User: How can a nanobody grip a surface crowded with acidic side chains, which are costly to pull out of water, while also covering the hydrophobic patch beside them? The target is a bacterial DUF2442 domain-containing protein.

Target sequence: MLGTATLPKTNSQITSIEDDGFWLLVQNEEFFVPFDRYPDFQNATIQQIFNFEDDGDEFYWADLDIDIELDALRHPDRFPLIFQK

Starting nanobody: EVQLVESGGGVVQPGRSLRLSCAASGFTFSDYYMHWVRQAPGKGLEWIGNIQPGGTTNYNPSLKSLVTISRDDSTNTLYLQMNSLRAEDTAIYYCARLPKASTVLRLGDSRGKYWGKGTLVTVSS

Computed backbone of the complex, before any changes:
């Protein structure tokens, strides 16, 4: 059994996946992650979507190489992607 | 280990051009998006642009007319060409390997994010 210390202590969880995005629960708030903005999620496997790390300020999906900052989920108009394709 | 080393900075007069280089090692350079980011004295980080595998570039709209990013995958080198330099272009210029999609612009190596130490460009008459 591979035991790892899970850090940070502010673990988040995906609560639902819908046809246009998925919901993340971060502590007591839910945030929508839209596929329109992050299209590499749309064709990802469920395993890839669930395989993320967070440190309380950002979320990283290593399999997809996607990095989303928490405040970008709160205020997406203020945190454009570093690049858009 | 991933290493990024910028060079080509220095003092340059306004109106001149300057080409910065970034030597990359420790990863398959041709597979990754590479970025240029700068930080003017007392200011936050400003994304300049990137270049994708295959050579497609994207630029900060405010800088698009002033800069050109290129890469040479045979020498693992990233380039930033800057033209018509102004005093406000004085900054530390960083080379970075960043995730394919990211909203995070913050110095320091972490998962998926690797930075050079920067090269100082001073535009002064």
């Amino acid at each position: 059994m591979l035991g790892t210390a899970t850090l940070p202590k502010t673990n988040s969880q995906i609560t639902s996946i819908e046809d246009d995005g998925f919901w993340l629960l971060v502590q007591n708030e839910e945030f929508f992650v839209p596929f329109d903005r992050y299209p590499d999620f749309q064709n990802a496997t469920i395993q890839q979507i669930f395989n993320f790390e967070d440190d309380g300020d950002e979320f990283y999906w290593a399999d997809l190489d996607i990095d989303i900052e928490l405040d970008a989920l709160r205020h997406p108009d203020r945190f454009p992607l570093i690049f858009q394709k | 280990e991933v290493q990024l080393v910028e060079s080509g900075g220095g003092v340059v007069q306004p109106g001149r051009s300057l080409r910065l280089s970034c030597a990359a090692s420790g990863f398959t350079f041709s597979d990754y998006y590479m970025h240029w980011v700068r930080q003017a004295p007392g200011k936050g980080l400003e994304w300049i642009g990137n270049i994708q595998p295959g050579g497609t570039t994207n630029y900060n709209p405010s800088l698009k007319s002033l800069v050109t990013i290129s890469r040479d995958d045979s020498t693992n080198t990233l380039y930033l060409q800057m033209n018509s330099l102004r005093a406000e272009d004085t900054a530390i210029y960083y080379c970075a390997r960043l995730p394919k999609a990211s909203t995070v612009l913050r110095l320091g190596d972490s998962r998926g994010k690797y930075w050079g130490k920067g090269t100082l460009v001073t535009v002064s008459s």

Advisor: The starting model runs CDR3 along a target strand, pairing backbones at D65 and D67 and setting basic side chains against nearby carboxylates. Binder Y33, H35, W47 and L105 cover the patch formed by target I82 and F83. Numbering is sequential along each chain, not an antibody scheme. All structures, and all verdicts on binding, are computed rather than measured.

User: The first trial changes binder CDR3: S to K at position 102, T to F at 103 and V to H at 104. S102 hydrogen-bonds to target D67 and I82, T103 rests against A72 and L81, and V104 against E58, D67 and E69. What happens?

Advisor: Predicted affinity falls. No reliable pose emerges, and the three replacements cannot be judged separately.

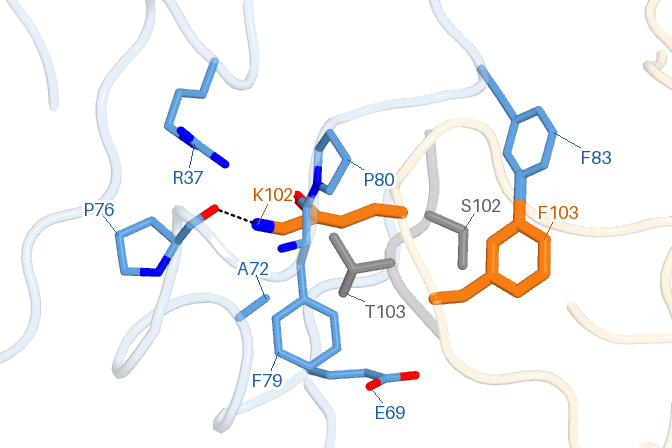
S to K at 102 and T to F at 103 near target E69, A72 and F83, with old side chains gray, new ones orange and target residues blue. Dashes in these pictures mark polar contacts in a single prediction; the text follows the consensus of the predictions, so the two can differ.

User: What about K to N at 100, S to R at 102 and V to Y at 104? All three original residues meet target acids, with K100 salt-bridging D40.

Advisor: The variant is inferior by the score, and its placement is uncertain. Asparagine cannot keep that salt bridge, which may contribute.

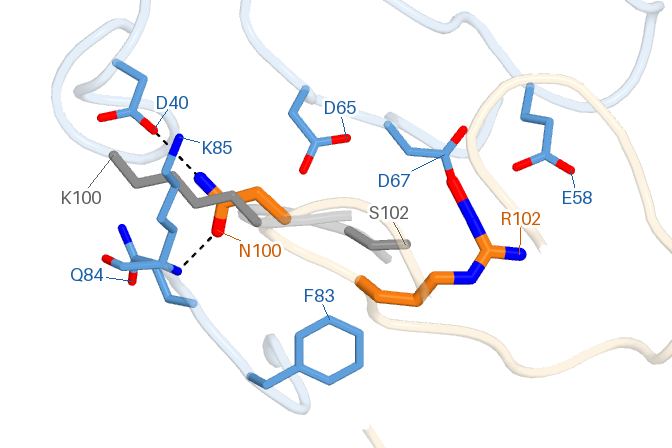
K to N at 100 and S to R at 102, with target D40, D65 and D67.

User: And T to F at 103 alone, where threonine lies against target A72 and L81?

Advisor: The predicted effect is negative. There is no dependable structure, but a phenyl ring may be too large for this niche.

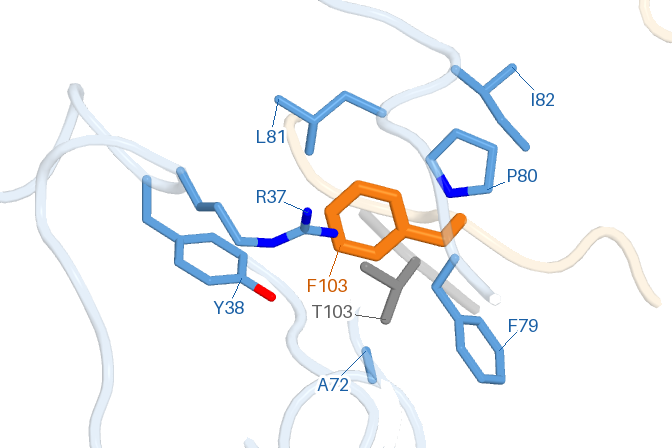
T to F at 103, with target A72, F79 and L81.

User: Next come Y to F at 33 in CDR1, K to G at 100 and V to A at 104. Their contacts include target F83, D40 and E58, respectively.

Advisor: Predicted affinity decreases. Losing lysine's charge and valine's packing could matter, though the binding geometry is unresolved.

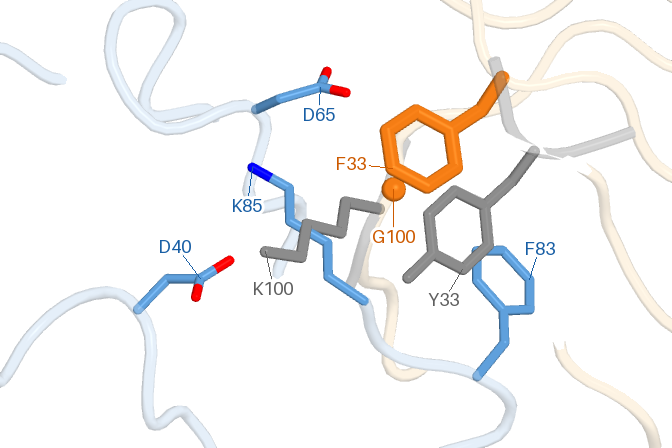
K to G at 100 and Y to F at 33, with target D40, D65 and F83.

User: What does S to R at 102 do by itself? The serine hydrogen-bonds to target D67.

Advisor: Predicted affinity falls, with no trustworthy pose. Perhaps a long side chain fits poorly here, even with a complementary charge.

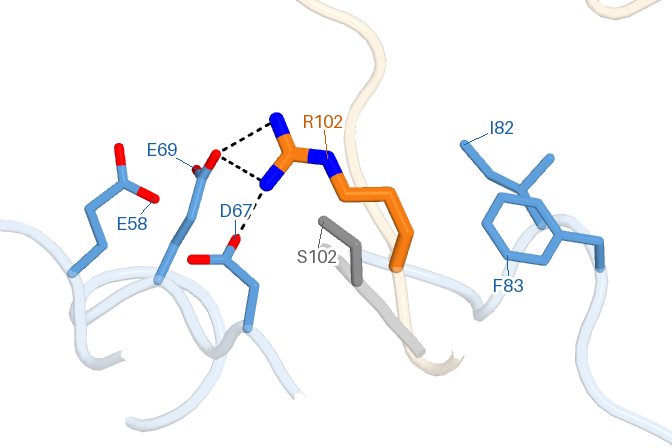
S to R at 102, with target D67, E69 and I82.

User: How about K to R at 113, in CDR3? The lysine forms salt bridges with target E58 and D67.

Advisor: Predicted affinity rises, and this becomes the baseline, the design that further replacements build on. R113 keeps both bridges, while binder T103 gains a hydrogen bond to target E69. The broad guanidinium group may span two carboxylates better than lysine's amine.

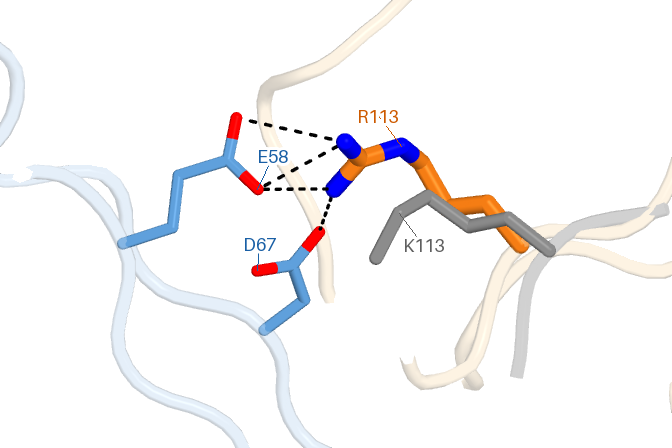
K to R at 113, with target E58 and D67.

User: Now T to P at 103? The threonine hydrogen-bonds to target E69 and nestles among A72, F79, P80 and L81.

Advisor: Predicted affinity falls sharply. No pose is reliable, but proline lacks both a hydroxyl and a backbone NH, and may distort the loop.

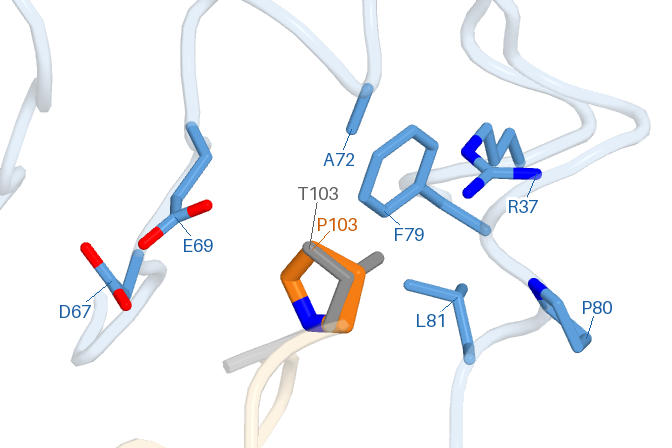
T to P at 103, with target E69, F79 and L81.

User: Consider Y to I at 33, P to I at 99 and R to L at 111. Y33 touches target F83, P99 touches Y60, D65 and D67, and R111 bridges E53 and D55 while leaning on Y60.

Advisor: This is far inferior by the score, and the complex is poorly defined. Leucine cannot form salt bridges, a plausible cost, although either isoleucine could also hurt.

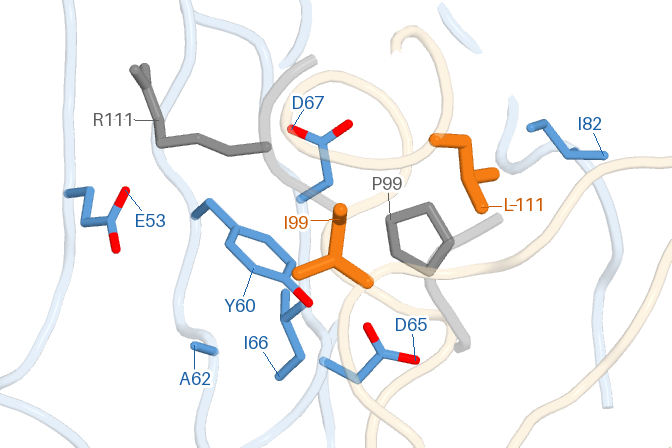
R to L at 111 and P to I at 99, overlaid on the earlier pose, with target E53, Y60 and D65.

User: What of Q to Y at 52, a CDR2 position with no lasting target contact?

Advisor: The predicted effect is negative. Y52 reaches target F83 and binder R106 gains a bridge to target E69, but binder T103 loses its E69 hydrogen bond and P80 contact. Those losses may outweigh the gains.

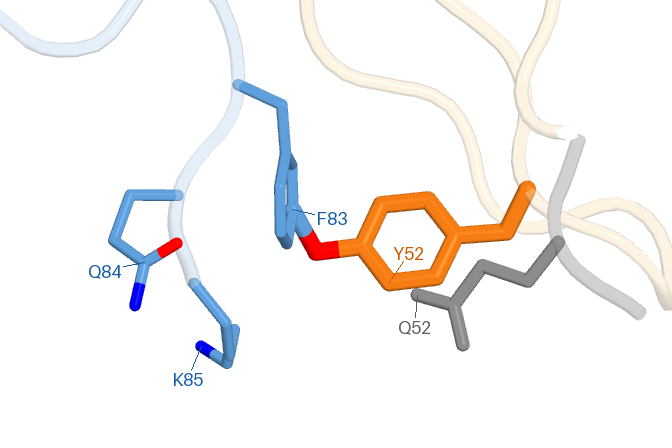
Q to Y at 52, with target F83, Q84 and K85.

User: Then A to F at 101, S to F at 102 and R to H at 106? A101 pairs with the target backbone at D65 and D67, S102 bonds to D67, and R106 bridges E58.

Advisor: Predicted affinity decreases. F101 contacts target residues including Y38, I66 and L81, and F102 covers I82 and F83. However, position 101 loses its backbone pairing and H106 only grazes target E58. Added hydrophobic contact apparently fails to repay the polar losses.

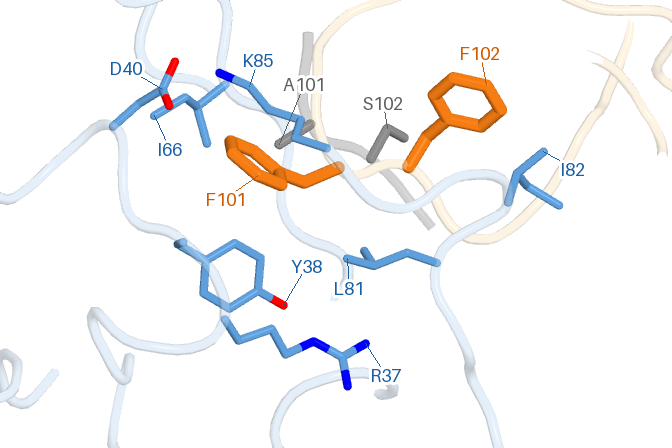
A to F at 101 and S to F at 102, with target Y38, I66 and I82.

User: What follows from P to A at 99? The proline sits against target Y60, D65 and D67.

Advisor: Predicted affinity is essentially unchanged, and the baseline keeps proline. A99 touches only target D65, and binder S102 loses its bond to target D67, suggesting that neither the ring nor that bond is essential.

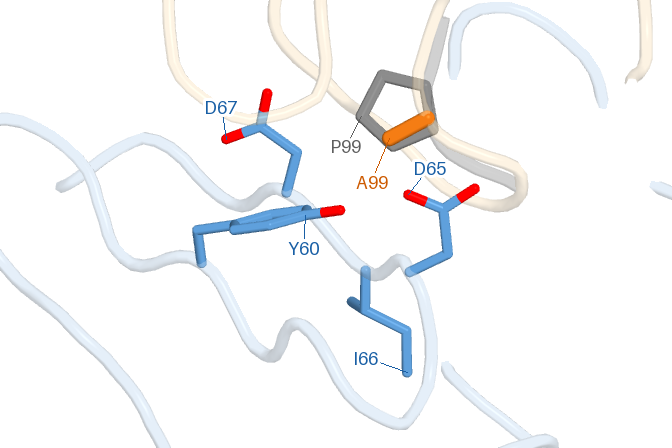
P to A at 99, with target Y60, D65 and D67.

User: And K to R at 100? The lysine bridges target D40 and pairs backbones with D65, though it lies near positively charged K85.

Advisor: The replacement is inferior by the score. R100 keeps the bridge and pairing, but binder S102 and T103 lose hydrogen bonds to target D67 and E69. Despite some new contacts elsewhere, the bulkier group may unsettle the loop.

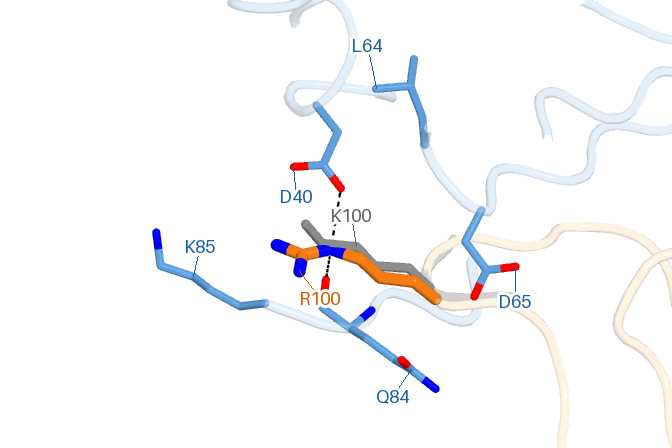
K to R at 100, with target D40, D65 and K85.

User: How does R to Y at 106 fare, given the arginine's salt bridge with target E58?

Advisor: Predicted affinity decreases greatly. Y106 hydrogen-bonds to E58 and lies against it, while binder T103 loses contact with target P80 and L81. A neutral donor probably substitutes poorly for a charge on this acidic surface.

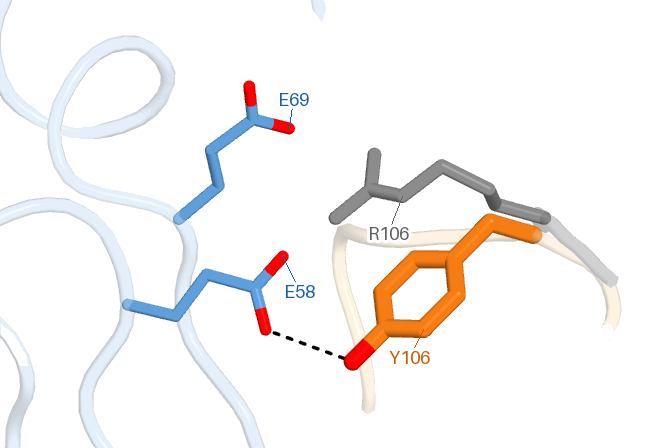
R to Y at 106, with target E58 and E69.

User: What about K to S at 100, the partner of target D40?

Advisor: Predicted affinity falls. Serine preserves backbone bonding with target D65 but loses the salt bridge. Taken with the arginine result, this suggests that both lysine's charge and its shape matter.

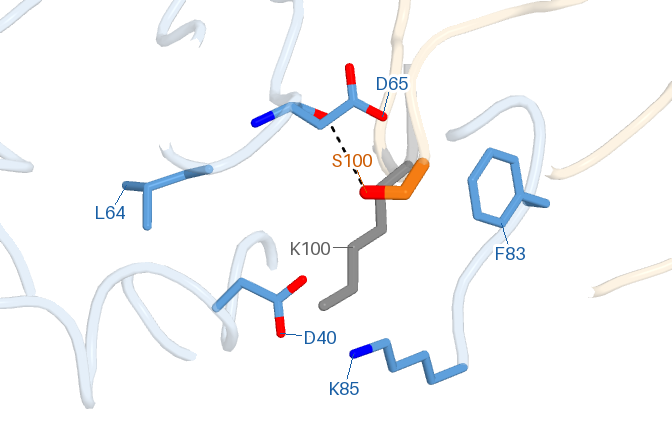
K to S at 100, with target D40, L64 and D65.

User: Next are Q to L at 52, G to D at 54 and G to S at 112. Neither CDR2 residue holds a target contact, and G112 in CDR3 just brushes target Y60.

Advisor: The predicted effect is positive, and all three join the baseline. S112 settles against target Y60 and hydrogen-bonds to D67, while binder L52 and D54 make no persistent contact. Serine is the likeliest contributor, but no trial isolates it.

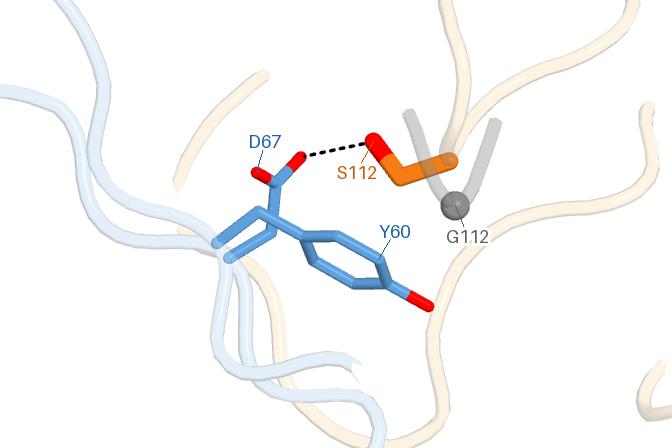
G to S at 112, with target Y60 and D67.

User: And A to G at 101? The alanine touches target I66 and pairs backbones with D65 and D67.

Advisor: Predicted affinity increases, so glycine is carried forward. G101 only skims target Y38, D67 and L81, but binder K100 gains packing against target D40 and a hydrogen bond to the L64 backbone, and binder Y32 meets target D65. Some packing on target F83 and Y60 is lost. Glycine's flexibility may let its neighbors seat better.

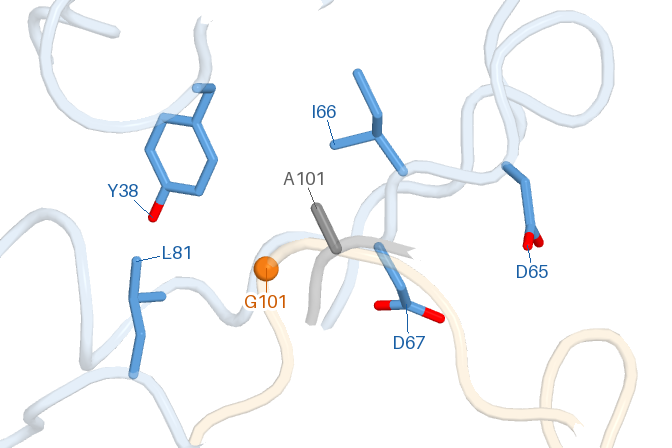
A to G at 101, with target Y38, I66 and D67.

User: What happens with T to N at 103? Threonine now hydrogen-bonds to target E69 and contacts F79, P80 and L81.

Advisor: The predicted effect is strongly negative. N103 retains only the F79 and L81 contacts. Since phenylalanine and proline also fare poorly, this niche seems to suit threonine's compact pairing of hydroxyl and methyl.

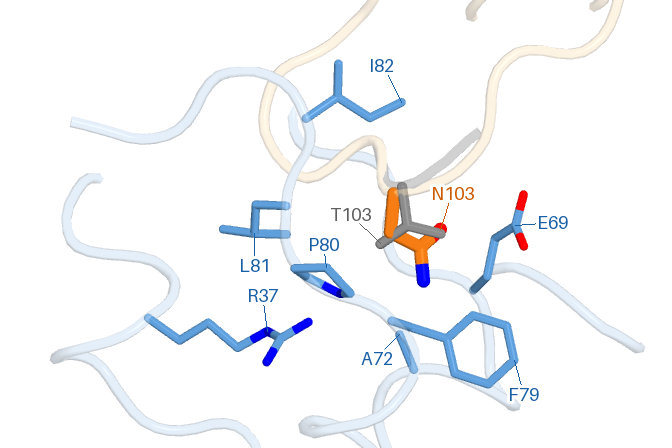
T to N at 103, with target E69, P80 and L81.

User: And L to W at 105, where leucine rests on target I82?

Advisor: Predicted affinity falls steeply. W105 finds no stable target contact, possibly because the rigid indole cannot fit where leucine does.

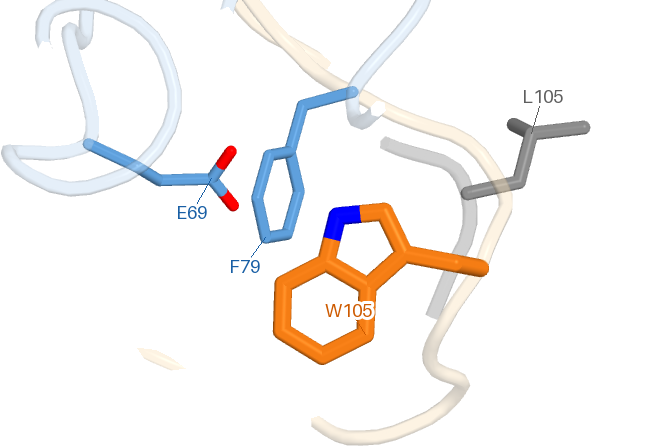
L to W at 105, with the old binder overlaid on the new pose, near target E69 and F79.

User: Which design comes out best overall?

Advisor: It combines Q to L at 52, G to D at 54, A to G at 101, G to S at 112 and K to R at 113. It is far superior to the start by the score, and its interface is modelled with moderate confidence.

Final sequence: EVQLVESGGGVVQPGRSLRLSCAASGFTFSDYYMHWVRQAPGKGLEWIGNILPDGTTNYNPSLKSLVTISRDDSTNTLYLQMNSLRAEDTAIYYCARLPKGSTVLRLGDSRSRYWGKGTLVTVSS

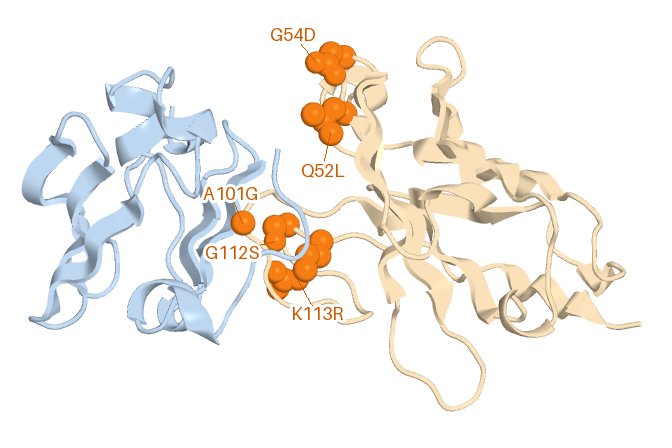
The whole final complex, with the target pale blue, the binder pale orange and side chains that differ from the start as orange spheres.

User: So what does this target want from a binder?

Advisor: The predictions favor a CDR3 that pairs with the target's backbone and places positive charges precisely: K100 at target D40, R111 at E53 and D55, and R113 at E58 and D67. They also prefer arginine to tyrosine at binder 106, although it has no steady contact in the final model.

Between those charges, they favor small binder residues: G101, S102, T103 and probably S112. Binder Y33, H35, W47 and L105 cover target I82 and F83.

They disfavor neutralizing the basic residues, crowding positions 101 to 103, replacing T103, or enlarging L105 to tryptophan. Even lysine and arginine are not interchangeable: the models prefer arginine at 113 and lysine at 100.